# Fitting a helical minibinder around a phenylalanine on a weevil ATPase

A phenylalanine sits on a helix of our target, an AAA+ ATPase domain-containing protein from the weevil family, Curculionidae. Its aromatic ring shares the surface with leucines, glutamines and a scattering of charges. Facing it is a 70-residue minibinder built from three helices.

The target sequence: MKHLLITGDPGVGKTTLVKKIIENLSKSSILFDGFITEEVRNHSFHRTGFEVRLLKSNDVAVLADKNKKQSSDQGVKQLGPYTVYVANFEQLTLQLISFFENGILIIDEIGKMELFSKKFEQCVETAFKKKNIRILATVPVRGPPFVAALKRDNGCQLFTVTRENRDSLVNEISRLLISSS

The starting binder: SEEEEAERYRRKARKLLREIDRFGPEPRREFWRLGRRATRNAESLLEYYRIAYRAARRFVRRVRRRRRRQ

In silico complex, binder last:
Amino acid sequence: MKHLLITGDPGVGKTTLVKKIIENLSKSSILFDGFITEEVRNHSFHRTGFEVRLLKSNDVAVLADKNKKQSSDQGVKQLGPYTVYVANFEQLTLQLISFFENGILIIDEIGKMELFSKKFEQCVETAFKKKNIRILATVPVRGPPFVAALKRDNGCQLFTVTRENRDSLVNEISRLLISSS
Amino acid sequence: SEEEEAERYRRKARKLLREIDRFGPEPRREFWRLGRRATRNAESLLEYYRIAYRAARRFVRRVRRRRRRQ
């Protein structure tokens, strides 16, 4: 039984793909939990930030926005135009990842912003080694070394999403998760 | 090692979280918020799990004390 990684260019619809898979899991008896990352846009539809949402509780935290803040030891990092609120992300997600015991753990996304957190990286690395957990994660096409290592891991199966294959991948991945559980 | 010690504390905390789940949805939600606050300044995963364990232990004892009085 392999963990499933979804990669693809920004804007190709990775989060939309994951949401459709979640719909299918919800119609089954499969135990799952996790989080997704959603874009925040202004009234002119320009992207201004990112939010993370827990799947079961619907708790939300700001992951990143374009506010200018000085870097400090208060868990704030910079990535391009974005201020990344690492502490917010940790407070929302670490308890879930650390204590999820059985079923499918959905992680959208294991990317540059999230991996500013060493604690998150360590929790995720440990979760990939647990026998009773199968991970469905999204990863960027290009990412930090941790992402590259996951893509090369024999315990992981990599799917590259395109606009042409997105619907067929929903069905393929949903079947793998439901029938193998 | 530090990783092994962190995992020991994680397992101890997990057992208490199962007990908290059995108290019902309201105590579970209360602890979820308390745990996030207690661990917000943790600098390492070991420290995170030690704090989570201690918070969970205190919470379980408090709920049990309240229920004995009723």

All structures and binding effects here are computed predictions that only experiments could confirm.

That phenylalanine is Phe99. In the starting model, the binder's first helix surrounds it with Arg10, Ala13, Arg14 and Leu17, while Arg14 and Arg18 pair with the target's Glu101. The second helix brings Trp32 and Arg36 to the interface, and the third brings Leu45, Tyr48 and Tyr49. Each mutant is made from the best design so far and compared with it.

## Mutant 1: R40Q and Y48M

The binder's Arg40, in a loop, rests against the target's Gln91. Tyr48, on helix 3, lies against the target's Leu94 and hydrogen bonds to the backbone of Gln95.

Now, when it comes to R40Q and Y48M, predicted binding gets far worse. Gln40 still meets Gln91 and Met48 still meets Leu94, but methionine has no hydroxyl to offer the backbone. That missing bond is a likely cause, though the two changes cannot be separated.

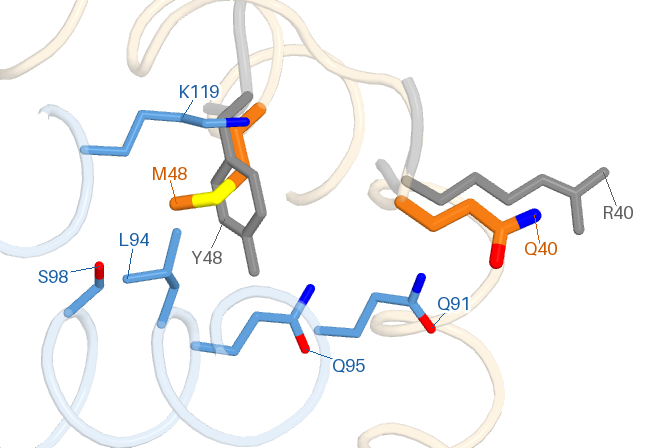
Y48M and R40Q, with old side chains in gray, new ones in orange, and target residues including Gln91, Leu94 and Gln95 in blue. Each close-up shows one of several predicted models, with close polar atoms joined by dashes; a bond that most other predictions lack is treated as absent in the text.

## Mutant 2: L17R and W32Y

Leu17, on the binder's first helix, touches the target's Phe99. Trp32, on the second, spreads across the target's Leu54, Gln95 and Leu96.

Here the pair lowers predicted binding. Arg17 keeps the Phe99 contact and hydrogen bonds to Gln95. Tyr32 bonds to Gln95 through its backbone but gives up the tryptophan's packing, which suggests the smaller ring covers the leucines poorly.

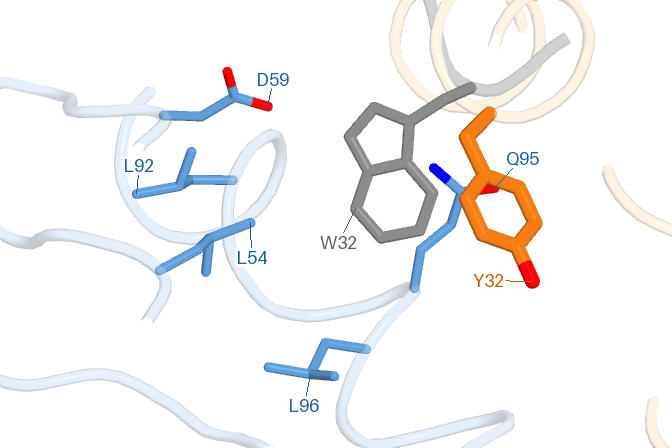
W32Y beside the target's Leu54, Gln95 and Leu96.

## Mutant 3: R36L and L45F

The binder's Arg36, on helix 2, forms a salt bridge with the target's Asp59 and leans on Gln91. Leu45, on helix 3, nestles among the target's Lys119, Gln122 and Cys123.

Introducing R36L and L45F sharply lowers predicted affinity, and the binder can no longer be placed reliably. Leucine cannot make the salt bridge and phenylalanine may be too bulky, but there are no trustworthy contacts to check either idea against.

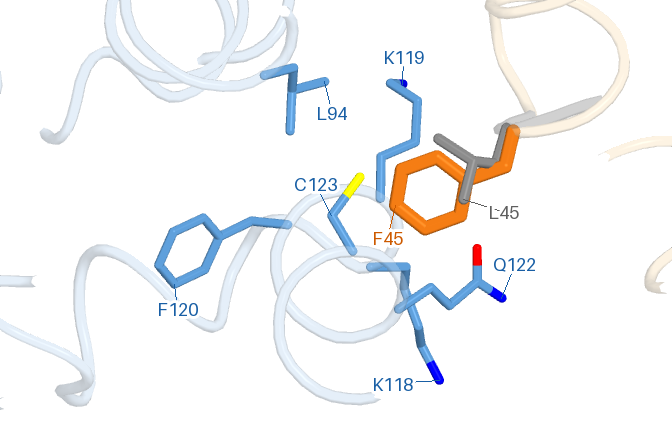
L45F, overlaid on the earlier design's pose, near the target's Lys119, Gln122 and Cys123.

## Mutant 4: F31Y and R40H

Phe31, on the binder's second helix, only grazes the target's Gln95, while the loop residue Arg40 lies against the target's Gln91.

With F31Y and R40H, modelled binding gets worse. Tyr31 remains peripheral, and His40 hydrogen bonds to Gln91. Farther away, the binder's Arg14 loses its salt bridge with Glu101, which may outweigh the new bond.

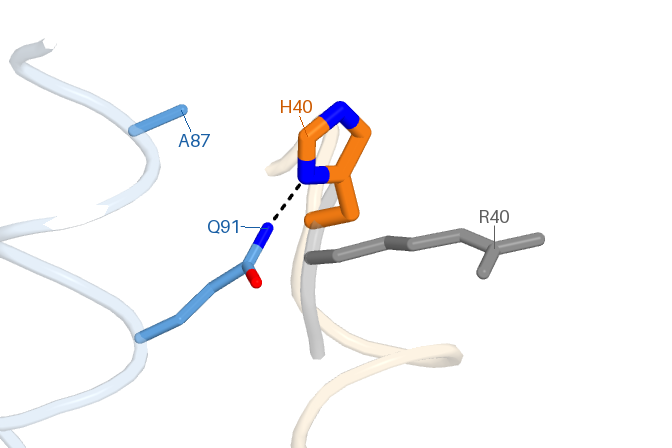
R40H alongside the target's Ala87 and Gln91.

## Mutant 5: E43M and Y49F

The binder's Glu43, in a loop, brushes the target's Lys119. Tyr49, on helix 3, sits against the target's Ser98 and Phe99 and hydrogen bonds to the serine.

Here the changes weaken computed binding. Met43 is as marginal as the glutamate was, and Phe49 keeps the ring contacts without the hydrogen bond. The hydroxyl probably matters, although removing a negative charge near Lys119 could also contribute.

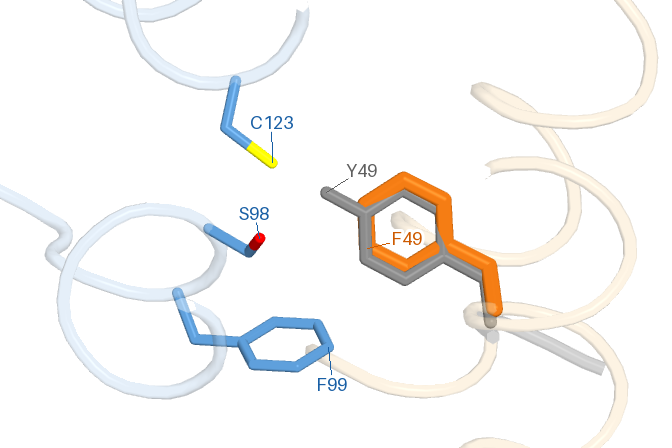
Y49F next to the target's Ser98, Phe99 and Cys123.

## Mutant 6: E43M and Y48H

The same loop change near the target's Lys119 now comes with histidine in place of the binder's Tyr48, which contacts Leu94 and the Gln95 backbone.

Introducing this pair greatly reduces expected affinity and leaves the binding arrangement uncertain. Histidine is shorter than tyrosine and may be unable to serve both partners at once.

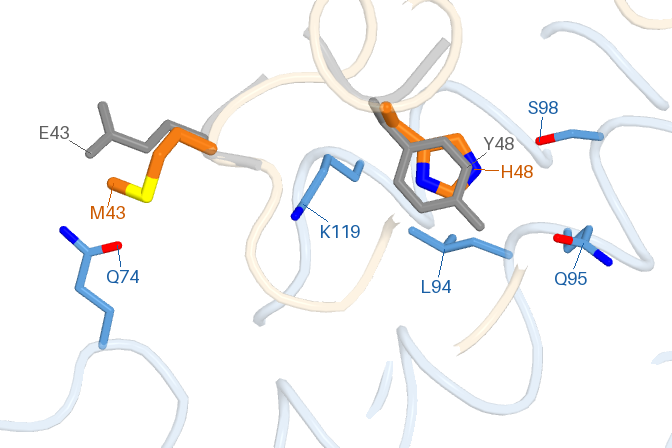
Y48H and E43M with target residues including Leu94, Gln95 and Lys119.

## Mutant 7: R10A and G35N

The binder's Arg10, on helix 1, hydrogen bonds to the target's Ser98 backbone and lies along Phe99, though it is close to the similarly charged Lys130. Gly35, on helix 2, hardly reaches the target's Gln95.

When it comes to R10A and G35N, predicted binding gets worse. Asn35 gains packing and a hydrogen bond with Gln95, and the binder's Ala52 now meets Phe99. However, Ala10 loses the Ser98 bond and only skims the ring, while the binder's Arg14 gives up its Glu101 salt bridge and ends up near Lys130. The losses on helix 1 seem to dominate.

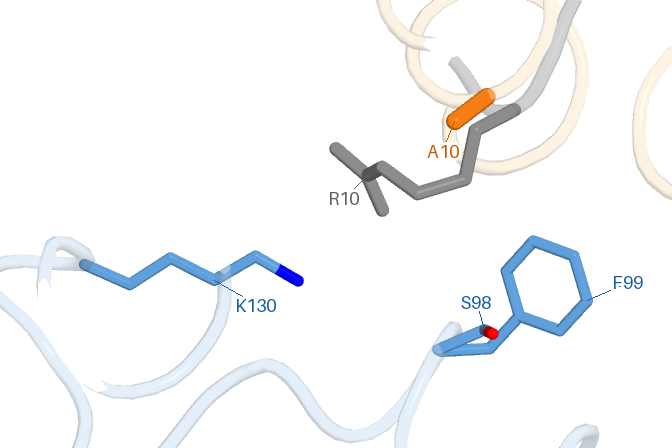
R10A near the target's Ser98, Phe99 and Lys130.

## Mutant 8: E7K and R14K

Both changes fall on the binder's first helix. Glu7 has a faint contact with the target's Thr126, and Arg14 touches Phe99 while forming a salt bridge with Glu101.

Here the two lysines cut predicted binding severely. Lys7 finds no lasting partner. Lys14 keeps the salt bridge but leaves Phe99, and the binder's Arg18 loses its own bridge to Glu101. Charge alone may not replace arginine's longer reach and flat tip.

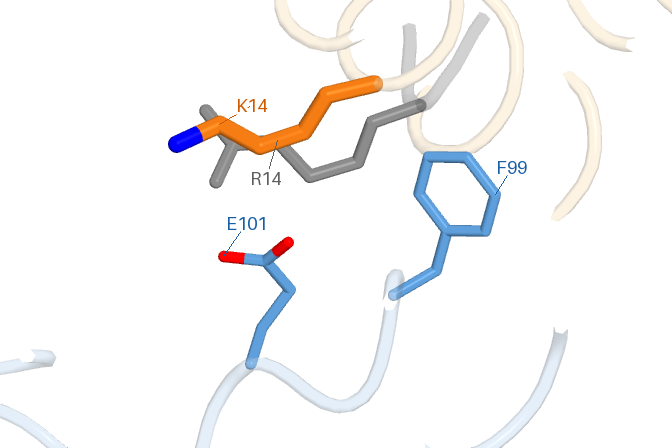
R14K beside the target's Phe99 and Glu101.

## Mutant 9: E7H and R14K

Lysine again replaces the binder's Arg14, which spans Phe99 and Glu101. This time Glu7, just within reach of the target's Thr126, becomes histidine.

Introducing E7H and R14K lowers modelled affinity. His7 settles against Thr126, and the binder's Arg10 picks up a salt bridge with Glu101. But neither Lys14 nor Arg18 makes one, and Leu45 slips off the target's Cys123. Both R14K mutants lose this position's Phe99 contact, a plausible shared weakness.

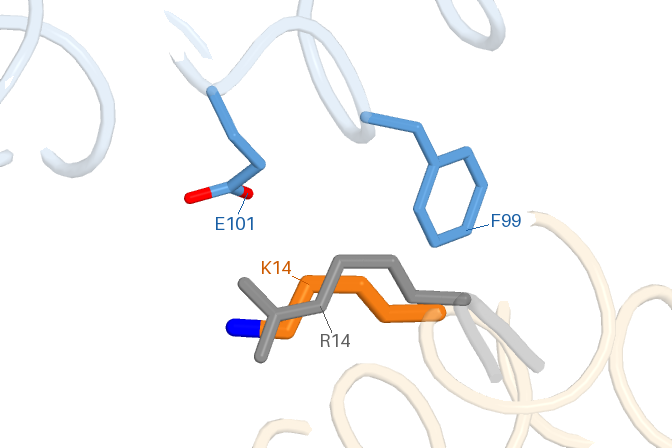
R14K with the target's Phe99 and Glu101.

## Mutant 10: E43L and Y49K

The binder's Glu43 sits at the fringe of the site by the target's Lys119, while Tyr49 presses against Ser98 and Phe99 and bonds to the serine.

As for E43L and Y49K, computed binding gets much worse, with no dependable placement on the target. Lysine lacks both the ring and the hydroxyl, which may explain why this mutant fares worse than the one carrying Y49F.

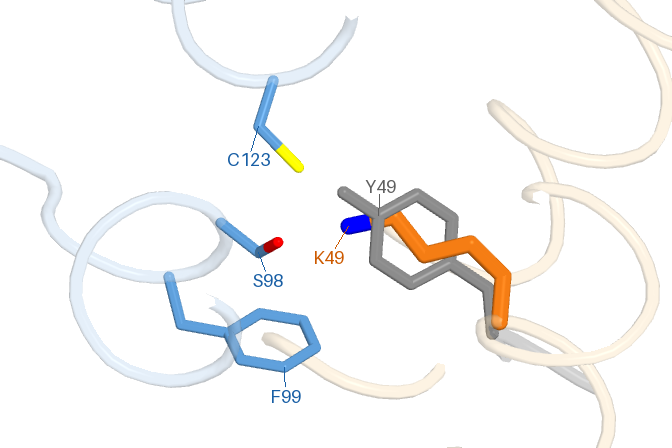
Y49K, superimposed on the earlier design's pose, near the target's Ser98, Phe99 and Cys123.

## Mutant 11: L45E and Y48T

These binder positions are a turn apart on helix 3. Leu45 contacts the target's Lys119, Gln122 and Cys123, and Tyr48 contacts Leu94 and Gln95.

Here the changes lower predicted binding steeply, and no convincing complex emerges. Glutamate would probably be costly to bury where leucine sat, and threonine is likely too short to stand in for tyrosine. The starting binder remains the best design so far.

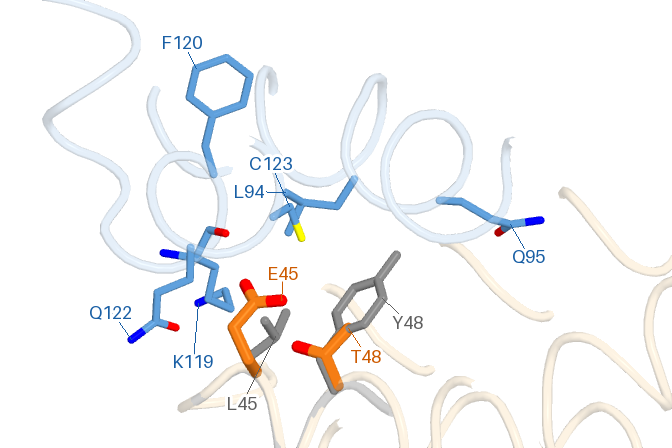
L45E and Y48T, overlaid on the earlier design's pose, with target residues including Leu94, Gln95, Lys119 and Cys123.

## Mutant 12: L17Y and T39A

The binder's Leu17, on helix 1, touches Phe99. Thr39, on helix 2, has no consistent contact with the target.

Introducing L17Y and T39A raises predicted affinity, and both changes are carried forward. Tyr17 keeps Phe99 while adding packing and a hydrogen bond with the target's Gln95. Ala39 stays out of contact, so tyrosine is the likelier contributor, though it is not tested alone. Arg17 also bonded to Gln95 in mutant 2, but lacked the extra packing and came with W32Y.

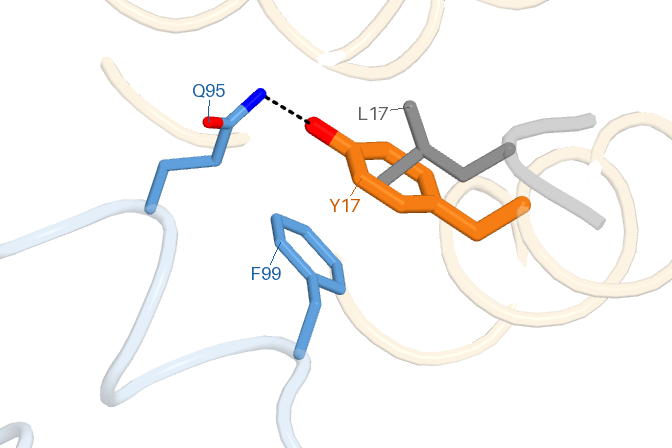
L17Y beside the target's Gln95 and Phe99.

## Mutant 13: S44T and A52L

In the best design so far, the binder's loop residue Ser44 grazes the target's Lys119, and Ala52, on helix 3, makes no regular contact.

Now, with S44T and A52L, predicted binding gets better, and both changes are kept. Thr44 remains marginal, while Leu52 reaches the target's Phe99. A hydrogen bond that the binder's Arg40 made to Gln91 in the previous design disappears. Extra hydrophobic cover for the ring plausibly outweighs that loss, although Thr44 may also play a part.

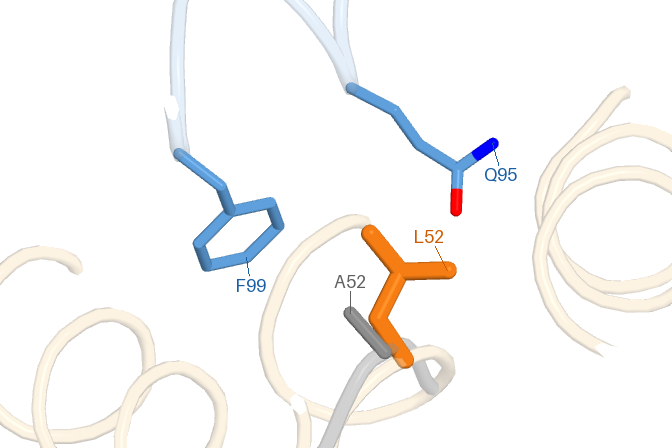
A52L near the target's Gln95 and Phe99.

## Mutant 14: L45I and Y49E

On the binder's third helix, Leu45 fits among the target's Lys119, Gln122 and Cys123, and Tyr49 engages Ser98 and Phe99.

Here the pair greatly weakens expected binding, and the binder's position becomes uncertain. Glutamate would put a charge beside Phe99, as lysine did earlier, and isoleucine's branching may fit less well than leucine's. Neither change is kept.

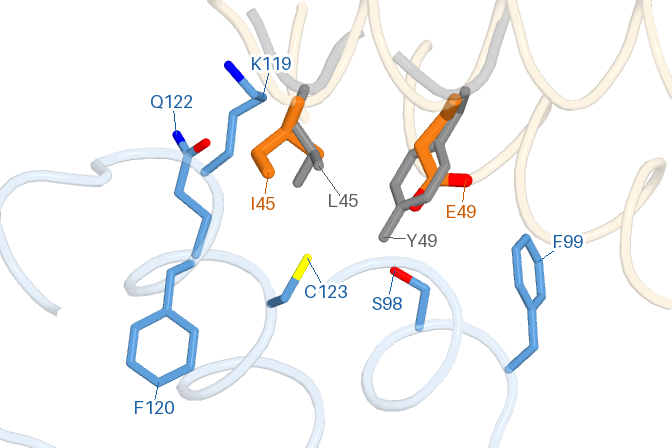
L45I and Y49E, placed on the earlier design's pose, with target residues including Ser98, Phe99, Gln122 and Cys123.

## Mutant 15: A13G and R14Q

The binder's Ala13 and Arg14, neighbors on helix 1, both touch the target's Phe99, and the arginine also pairs with Glu101.

Introducing A13G and R14Q lowers predicted affinity. Gly13 loses contact, while Gln14 keeps both partners but trades the salt bridge for a hydrogen bond. The target's Gln95 gains a bond from Arg36 but loses its contacts with Tyr17 and its bond to the Trp32 backbone. Weaker charge pairing and a more flexible helix could both be responsible.

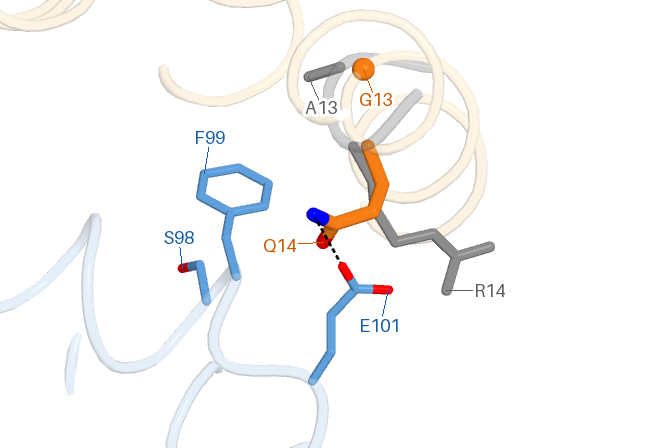
R14Q and A13G beside the target's Ser98, Phe99 and Glu101.

## What this target wants from a binder

The best design overall is mutant 13, which carries L17Y, T39A, S44T and A52L. It is predicted to bind better than the starting binder, and its interface is modelled with confidence.

Its sequence: SEEEEAERYRRKARKLYREIDRFGPEPRREFWRLGRRAARNAETLLEYYRILYRAARRFVRRVRRRRRRQ

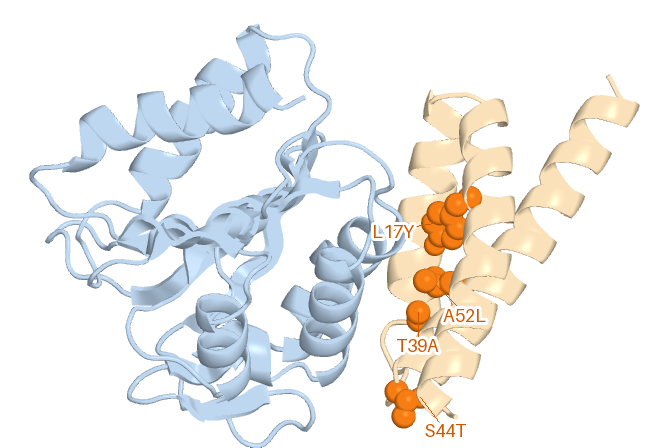
The whole final complex, with the target in pale blue, the binder in pale orange and side chains that differ from the start as orange spheres.

The predictions favor enclosing the target's Phe99. On the binder, that means alanine at 13, leucine at 52, and tyrosines at 17 and 49, whose hydroxyls can reach the target's Gln95 and Ser98 respectively. Arginines suit positions 10, 14 and 18, where between them they flank the ring, bond to the Ser98 backbone and pair with Glu101.

Elsewhere, the models favor Trp32 over the target's Gln95 and Leu96, Arg36 opposite Asp59, Leu45 beside Cys123, and Tyr48 linking Leu94 with the Gln95 backbone.

Because the changes came in pairs, each preference is an inference. Still, the predictions argue against charged residues at 45 or 49, smaller side chains at 32 or 48, and replacing the interface arginines, even with lysine at 14. They also suggest that a new hydrogen bond is worth having mainly when the existing packing and salt bridges survive.